Designing a minibinder against NirD

The binder covers a patch of NirD, the small subunit of nitrite reductase, where several strands meet neighbouring loops. The patch mixes aromatic and aliphatic side chains with a few charged ones, and the 67-residue binder lays its second and third helices across it.

Target sequence: MWQKVATISEIEEGQAKPVDAGGKPVALFKVEGQFYALDNTCPHRGGPLGEGYLKGTEVTCPWHAWTFDVKTGACQGIPGVKQATFPVKIEGDDVLVDV

Starting binder: GPEEEREAVATVRRLIREHGIPPSKERRMVDALHMYREGYREYGVDRSPEAIAEKFFEKFSRVIRHQ

Predicted structure:
Amino acid sequence: MWQKVATISEIEEGQAKPVDAGGKPVALFKVEGQFYALDNTCPHRGGPLGEGYLKGTEVTCPWHAWTFDVKTGACQGIPGVKQATFPVKIEGDDVLVDV
Amino acid sequence: GPEEEREAVATVRRLIREHGIPPSKERRMVDALHMYREGYREYGVDRSPEAIAEKFFEKFSRVIRHQ
Repeated sequence: MWQKVATISEIEEGQAKPVDAGGKPVALFKVEGQFYALDNTCPHRGGPLGEGYLKGTEVTCPWHAWTFDVKTGACQGIPGVKQATFPVKIEGDDVLVDV
Repeated sequence: GPEEEREAVATVRRLIREHGIPPSKERRMVDALHMYREGYREYGVDRSPEAIAEKFFEKFSRVIRHQ
């Protein structure tokens, strides 16, 4: 189900931002002009990935350093751990996430 | 175990010194290291405590400097 989570102007290149997708916490990222979305809740201890440090395509959770590829959800260094990803689309000025 | 914990902490302390991280941040980093290492144990990833500590530092030093 597609949910409006932001307008394009609310997110800058290289920004991670926690957003609400119809009651589901989502971490929204803008990398090289494209938007990506992960479940905001780090699978380790629940840290907020949208408040994390984004470098390139990797976001590092601010609580305990678990790091994820924002395109794929893959956890760096721990095979078999993958954060949920969500499709993102732009309609006019609106950023929508399919949750 | 205690020996692995000491090795991991020693590694992070060395990297803190080598990279000029303020000593006031050490407790925060060591606490986070313990939780990071617990993740490897919970998912059965078998790596040396030094290797885990080095990866942790690579990722978390960016967080600490940004905070």

All structures and binding outcomes here come from computation, and none has been measured. Each round mutates the parent, meaning the best design so far.

1. Mutating K to Y at position 59, in helix 3, gives a predicted gain in affinity. The lysine forms a salt bridge with target E58 and rests on T67. The tyrosine gives up the bridge but lies against both T67 and Q76, so its broad ring may suit this spot better. Elsewhere, binder M35 reaches target H44, binder R62 pairs with target E58, and binder V63 meets target P62. This variant becomes the parent.

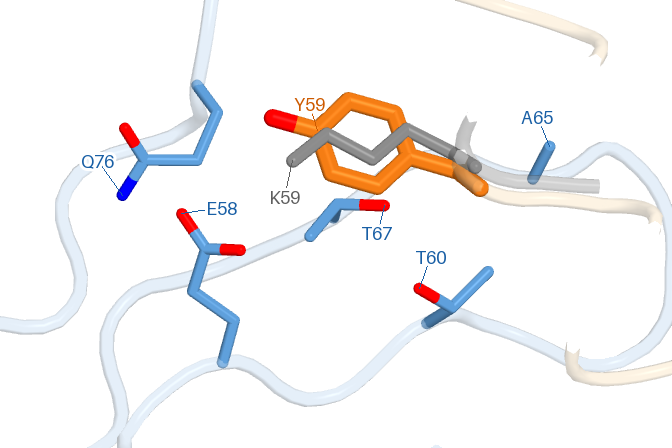
Position 59 changes from K (gray) to Y (orange), with target E58, T67 and Q76 among the residues in blue. In every panel, a dashed line is a polar contact in that particular model; the text goes by what most predictions agree on, which may be fewer bonds.

2. The variant with Y to N at position 43 and F to D at position 56 is predicted to bind far worse. In the parent, Y43 of helix 2 lies on target W66, I78 and V81, and F56 of helix 3 covers target A65. The variant has no reliable bound pose. Small polar groups probably serve these nonpolar surfaces poorly, though we cannot apportion the blame.

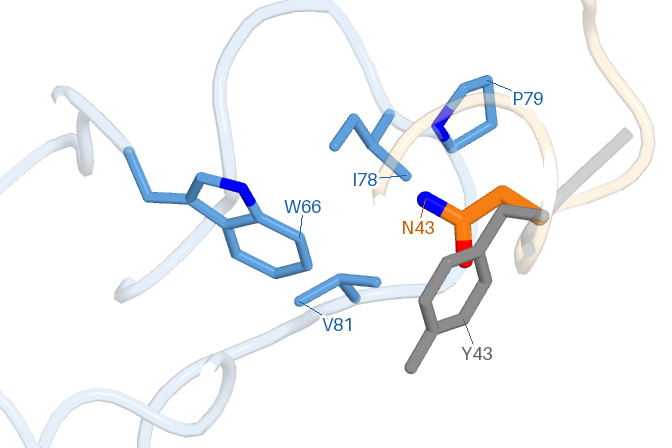
Y to N at position 43, overlaid on the parent's pose, near target W66, I78 and V81.

3. Carrying Y to S at position 40, the binder roughly matches the parent in predicted binding. The tyrosine, in helix 2, rests against target I78, which serine only grazes, and binder M35 loses touch with target H44. The ring seems dispensable in this design, but the parent stays.

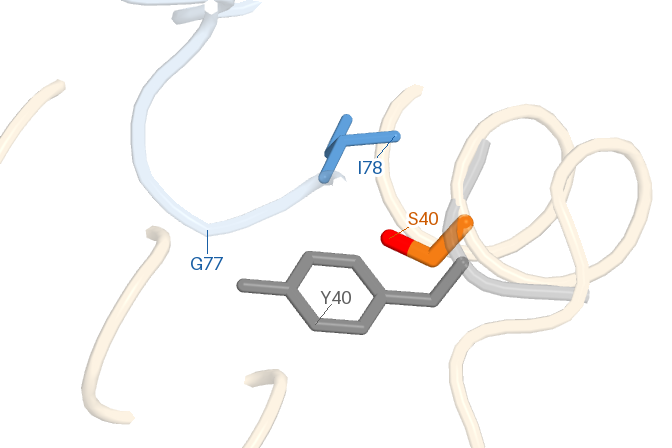
Y to S at position 40, beside target G77 and I78.

4. Together, Y to I at position 36 and Y to Q at position 40 are predicted to leave a much poorer binder. The parent's tyrosines sit on target A65 and I78 respectively, and the variant cannot be placed with confidence. Since position 40 tolerates serine, suspicion falls on position 36, although neither mutation is tested alone.

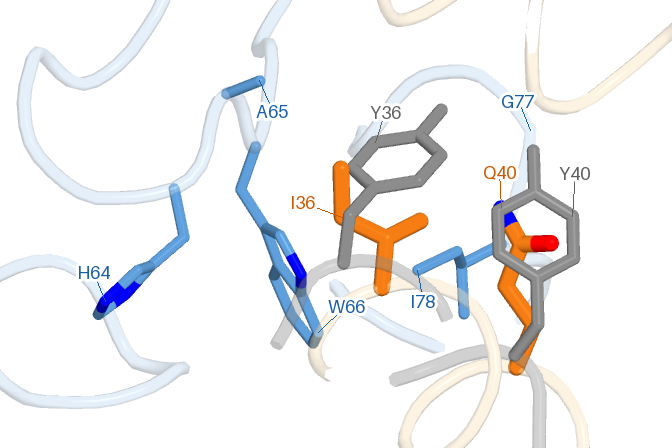
Y to I at position 36 and Y to Q at position 40, overlaid on the parent's pose, near target A65, W66 and I78.

5. With E to R at position 38, the binder is expected to be weaker than the parent. The glutamate, in helix 2, forms a salt bridge with R45 in a target loop. Arginine puts a positive charge there instead, plausibly turning attraction into repulsion.

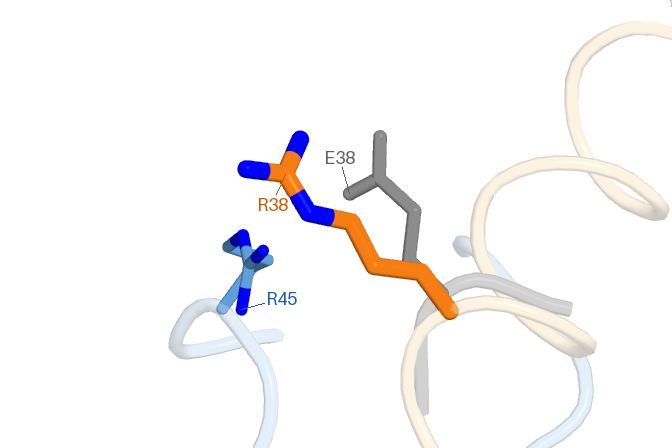
E to R at position 38, beside target R45.

6. Mutating R to N at position 62 brings a large predicted gain in affinity. The arginine, in helix 3, lies on target Y53 and K55 and pairs with E58, but its positive charge sits close to that of K55. The short, neutral asparagine keeps only the Y53 contact. Relief from repulsion appears to be worth more than the lost salt bridge. This variant is the new parent.

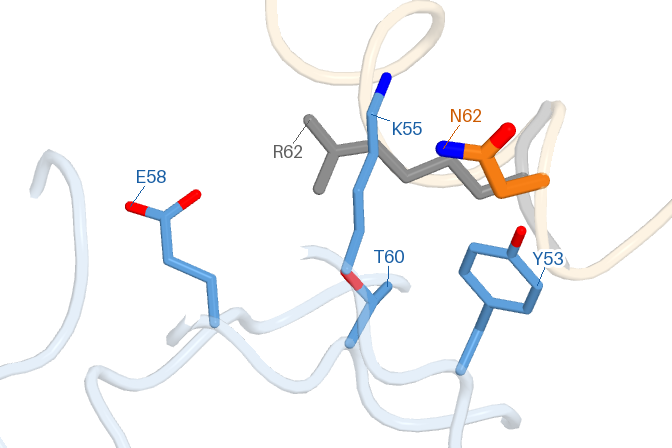
R to N at position 62, with target Y53, K55 and E58.

7. The variant with E to Q at position 38 and N to R at position 62 binds far worse, by prediction. Glutamine reduces the salt bridge with target R45 to a hydrogen bond, while arginine returns a positive charge to the vicinity of target K55. Undoing round 6 could explain the loss by itself, so the cost of glutamine is unclear.

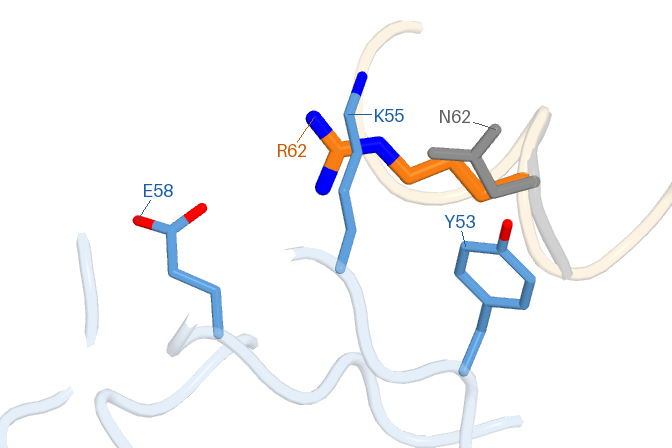
N to R at position 62, with target Y53, K55 and E58.

8. A binder bearing Y to P at position 59 falls far short of the parent in modelled binding. In this parent the tyrosine hydrogen-bonds to target E58 as well as touching T67 and Q76. With proline, no dependable pose emerges. Proline lacks both the tyrosine's reach and a backbone NH, so it may also distort helix 3.

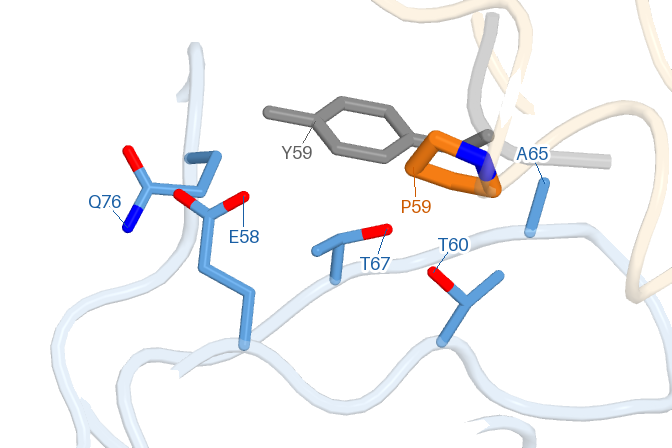
Y to P at position 59, overlaid on the parent's pose, near target E58, T67 and Q76.

9. Against the parent, R to L at position 28 is predicted to make a much poorer binder. From helix 2, the arginine hydrogen-bonds to the backbone of target P62 and W63. Leucine has no side-chain donor and finds no lasting contact, which suggests that these bonds anchor the helix to the loop.

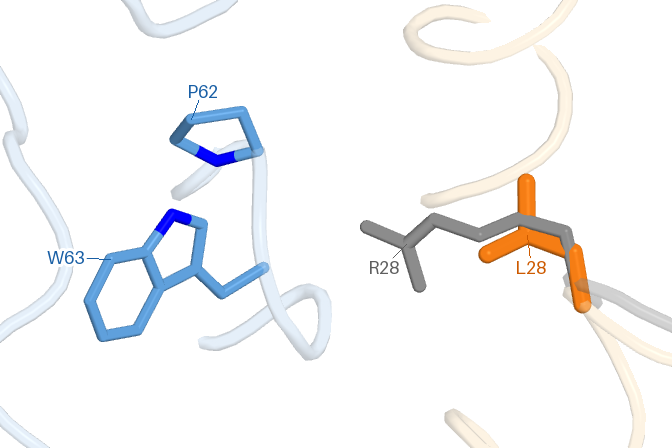
R to L at position 28, beside target P62 and W63.

10. Carrying M to E at position 35 and N to R at position 62, the binder is expected to be far weaker. The methionine, in helix 2, lies against target H44, R45 and H64. Glutamate keeps the H64 contact, makes a backbone hydrogen bond with H44 and forms a salt bridge with R45. Arginine again pairs with target E58 but crowds K55. That known liability prevents us from judging the glutamate here.

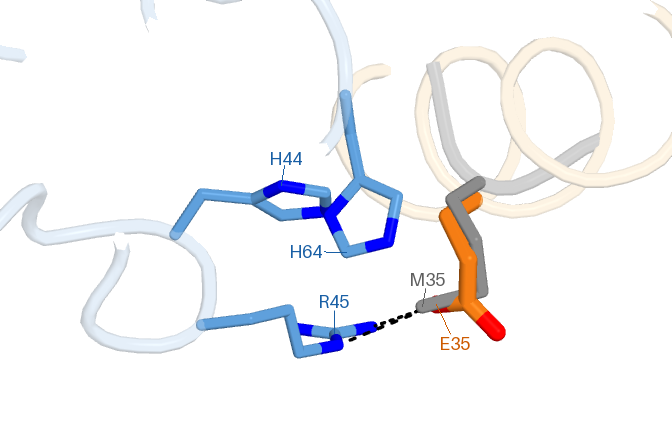
M to E at position 35, with target H44, R45 and H64.

11. Mutating A to L at position 32 causes a large predicted loss in affinity. The alanine's methyl group, on helix 2, sits against target H64, and the leucine variant has no convincing pose. There is probably too little room for a larger side chain.

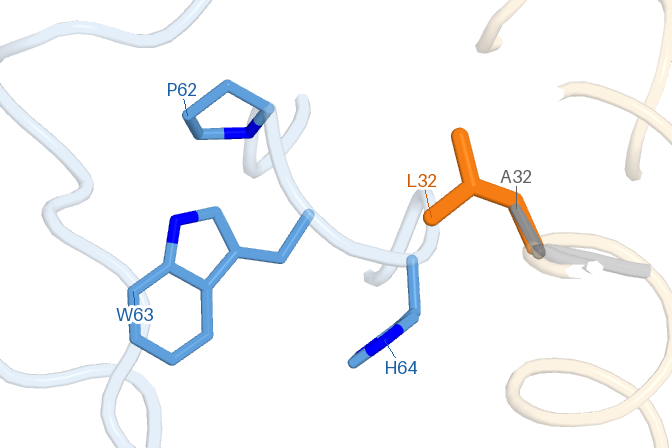
A to L at position 32, overlaid on the parent's pose, near target P62, W63 and H64.

12. The variant with G to F at position 39 is predicted to bind far worse. The glycine, in helix 2, just brushes target W66 and I78. Phenylalanine presses against both and reaches C75, but binder Y43 loses its contact with W66. The new ring may displace a more useful one, so added contact need not help.

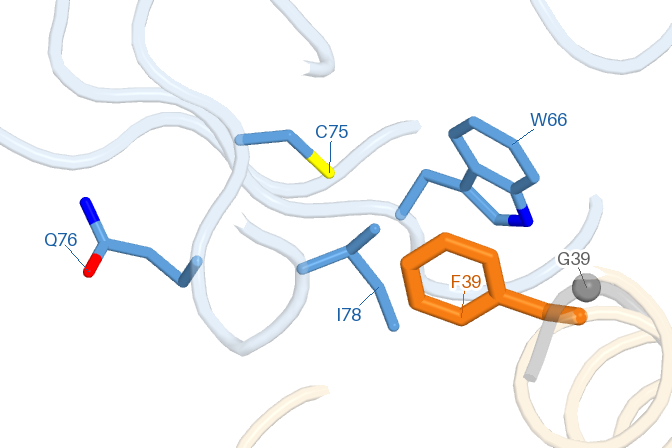
G to F at position 39, with target W66, C75 and I78.

13. With Y to A at position 59 and H to N at position 66, the binder trails the parent badly in predicted binding. Alanine loses the hydrogen bond to target E58 and the Q76 contact, and only skims T60, A65 and T67. Asparagine, in helix 3, still touches target Y53 as histidine does. The missing tyrosine is the likelier cause, though the mutations are not separated.

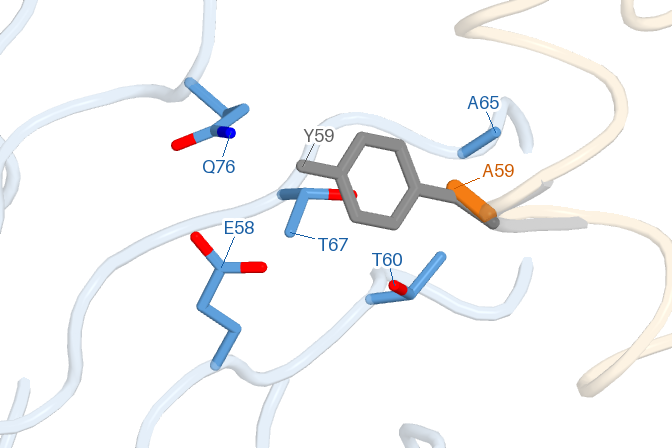
Y to A at position 59, with target E58, T60, A65, T67 and Q76.

14. Combining R to L at position 28 with V to I at position 63 is predicted to leave a much poorer binder. Leucine again forfeits the hydrogen bonds to the target backbone. Isoleucine, in helix 3, keeps valine's contacts with target T60 and P62 and adds Y53, while binder F60 loses target W63. Leucine alone produces a large loss in round 9, so we learn little about isoleucine.

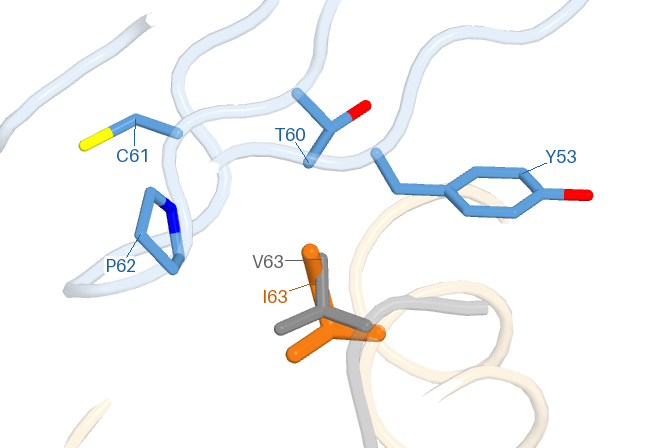
V to I at position 63, with target Y53, T60 and P62.

15. Carrying M to E at position 35 and R to P at position 47, the binder is expected to be stronger than the parent. Glutamate again replaces methionine's packing on target H44 and R45 with a backbone hydrogen bond and a salt bridge, and keeps H64. Position 47, in a binder loop, makes no lasting target contact with either residue. Binder Y40 gains contact with target W66 and a hydrogen bond to the backbone of Q76, while binder V45 leaves target I78. The new charge pair may help, and so may a stiffer loop, but neither is isolated. Both mutations pass into the new parent.

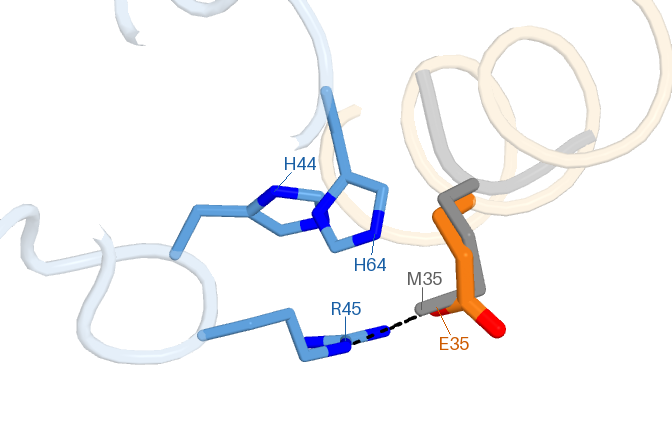
M to E at position 35, with target H44, R45 and H64.

16. Mutating E to I at position 38 gives a predicted loss in affinity. In this parent the glutamate only grazes target R45, as does isoleucine, so the contacts do not explain the result. Longer-range attraction to R45 may be what is lost.

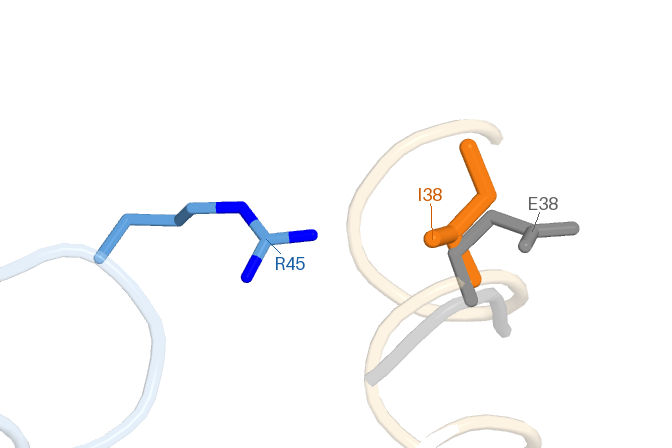
E to I at position 38, beside target R45.

17. The variant with E to K at position 42 is predicted to bind worse. The glutamate, in helix 2, forms a salt bridge with target R45, whereas lysine makes no persistent contact. As at position 38, a positive charge seems ill-suited to this neighbourhood.

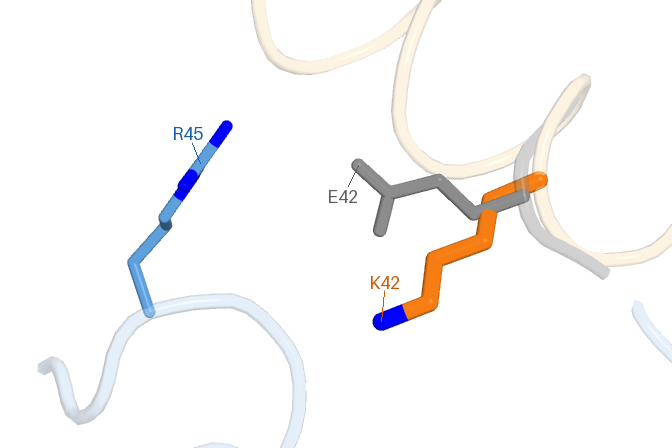
E to K at position 42, beside target R45.

The best design overall comes from round 15. It carries M to E at position 35, R to P at position 47, K to Y at position 59 and R to N at position 62. It has a confidently modelled interface and is predicted to bind far better than the starting design.

Final binder: GPEEEREAVATVRRLIREHGIPPSKERRMVDALHEYREGYREYGVDPSPEAIAEKFFEYFSNVIRHQ

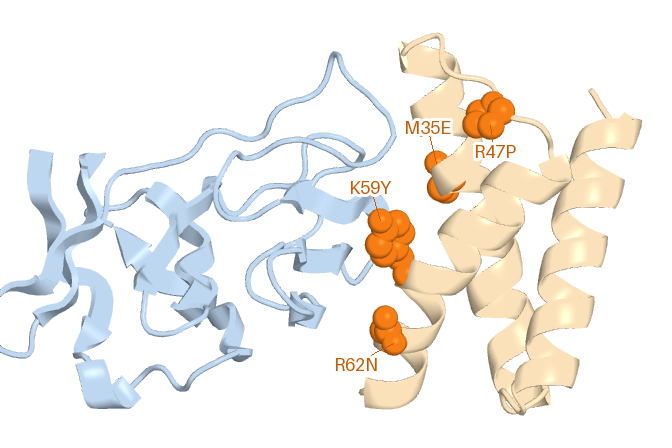
The final complex, with the target in pale blue, the binder in pale orange and the side chains that differ from the start as orange spheres.

For this target, the predictions favor a largely aromatic binding face. Binder Y36, Y43, F56 and F60 cover the surface around target A65 and W66, although none is tested singly, and binder Y59 spans target T67 and Q76. Position 40 is more forgiving, at least before round 15. Binder positions 32 and 39 do best left small, as alanine and glycine.

Around this core, the predictions favor arginine at binder position 28 to hydrogen-bond to the target backbone, and a short neutral residue at position 62 near target Y53 and K55. They favor glutamates near target R45, at binder positions 38 and 42 and, less certainly, 35. They argue against positive charge beside target R45 or K55, bulky side chains at binder positions 32 and 39, and proline at binder position 59.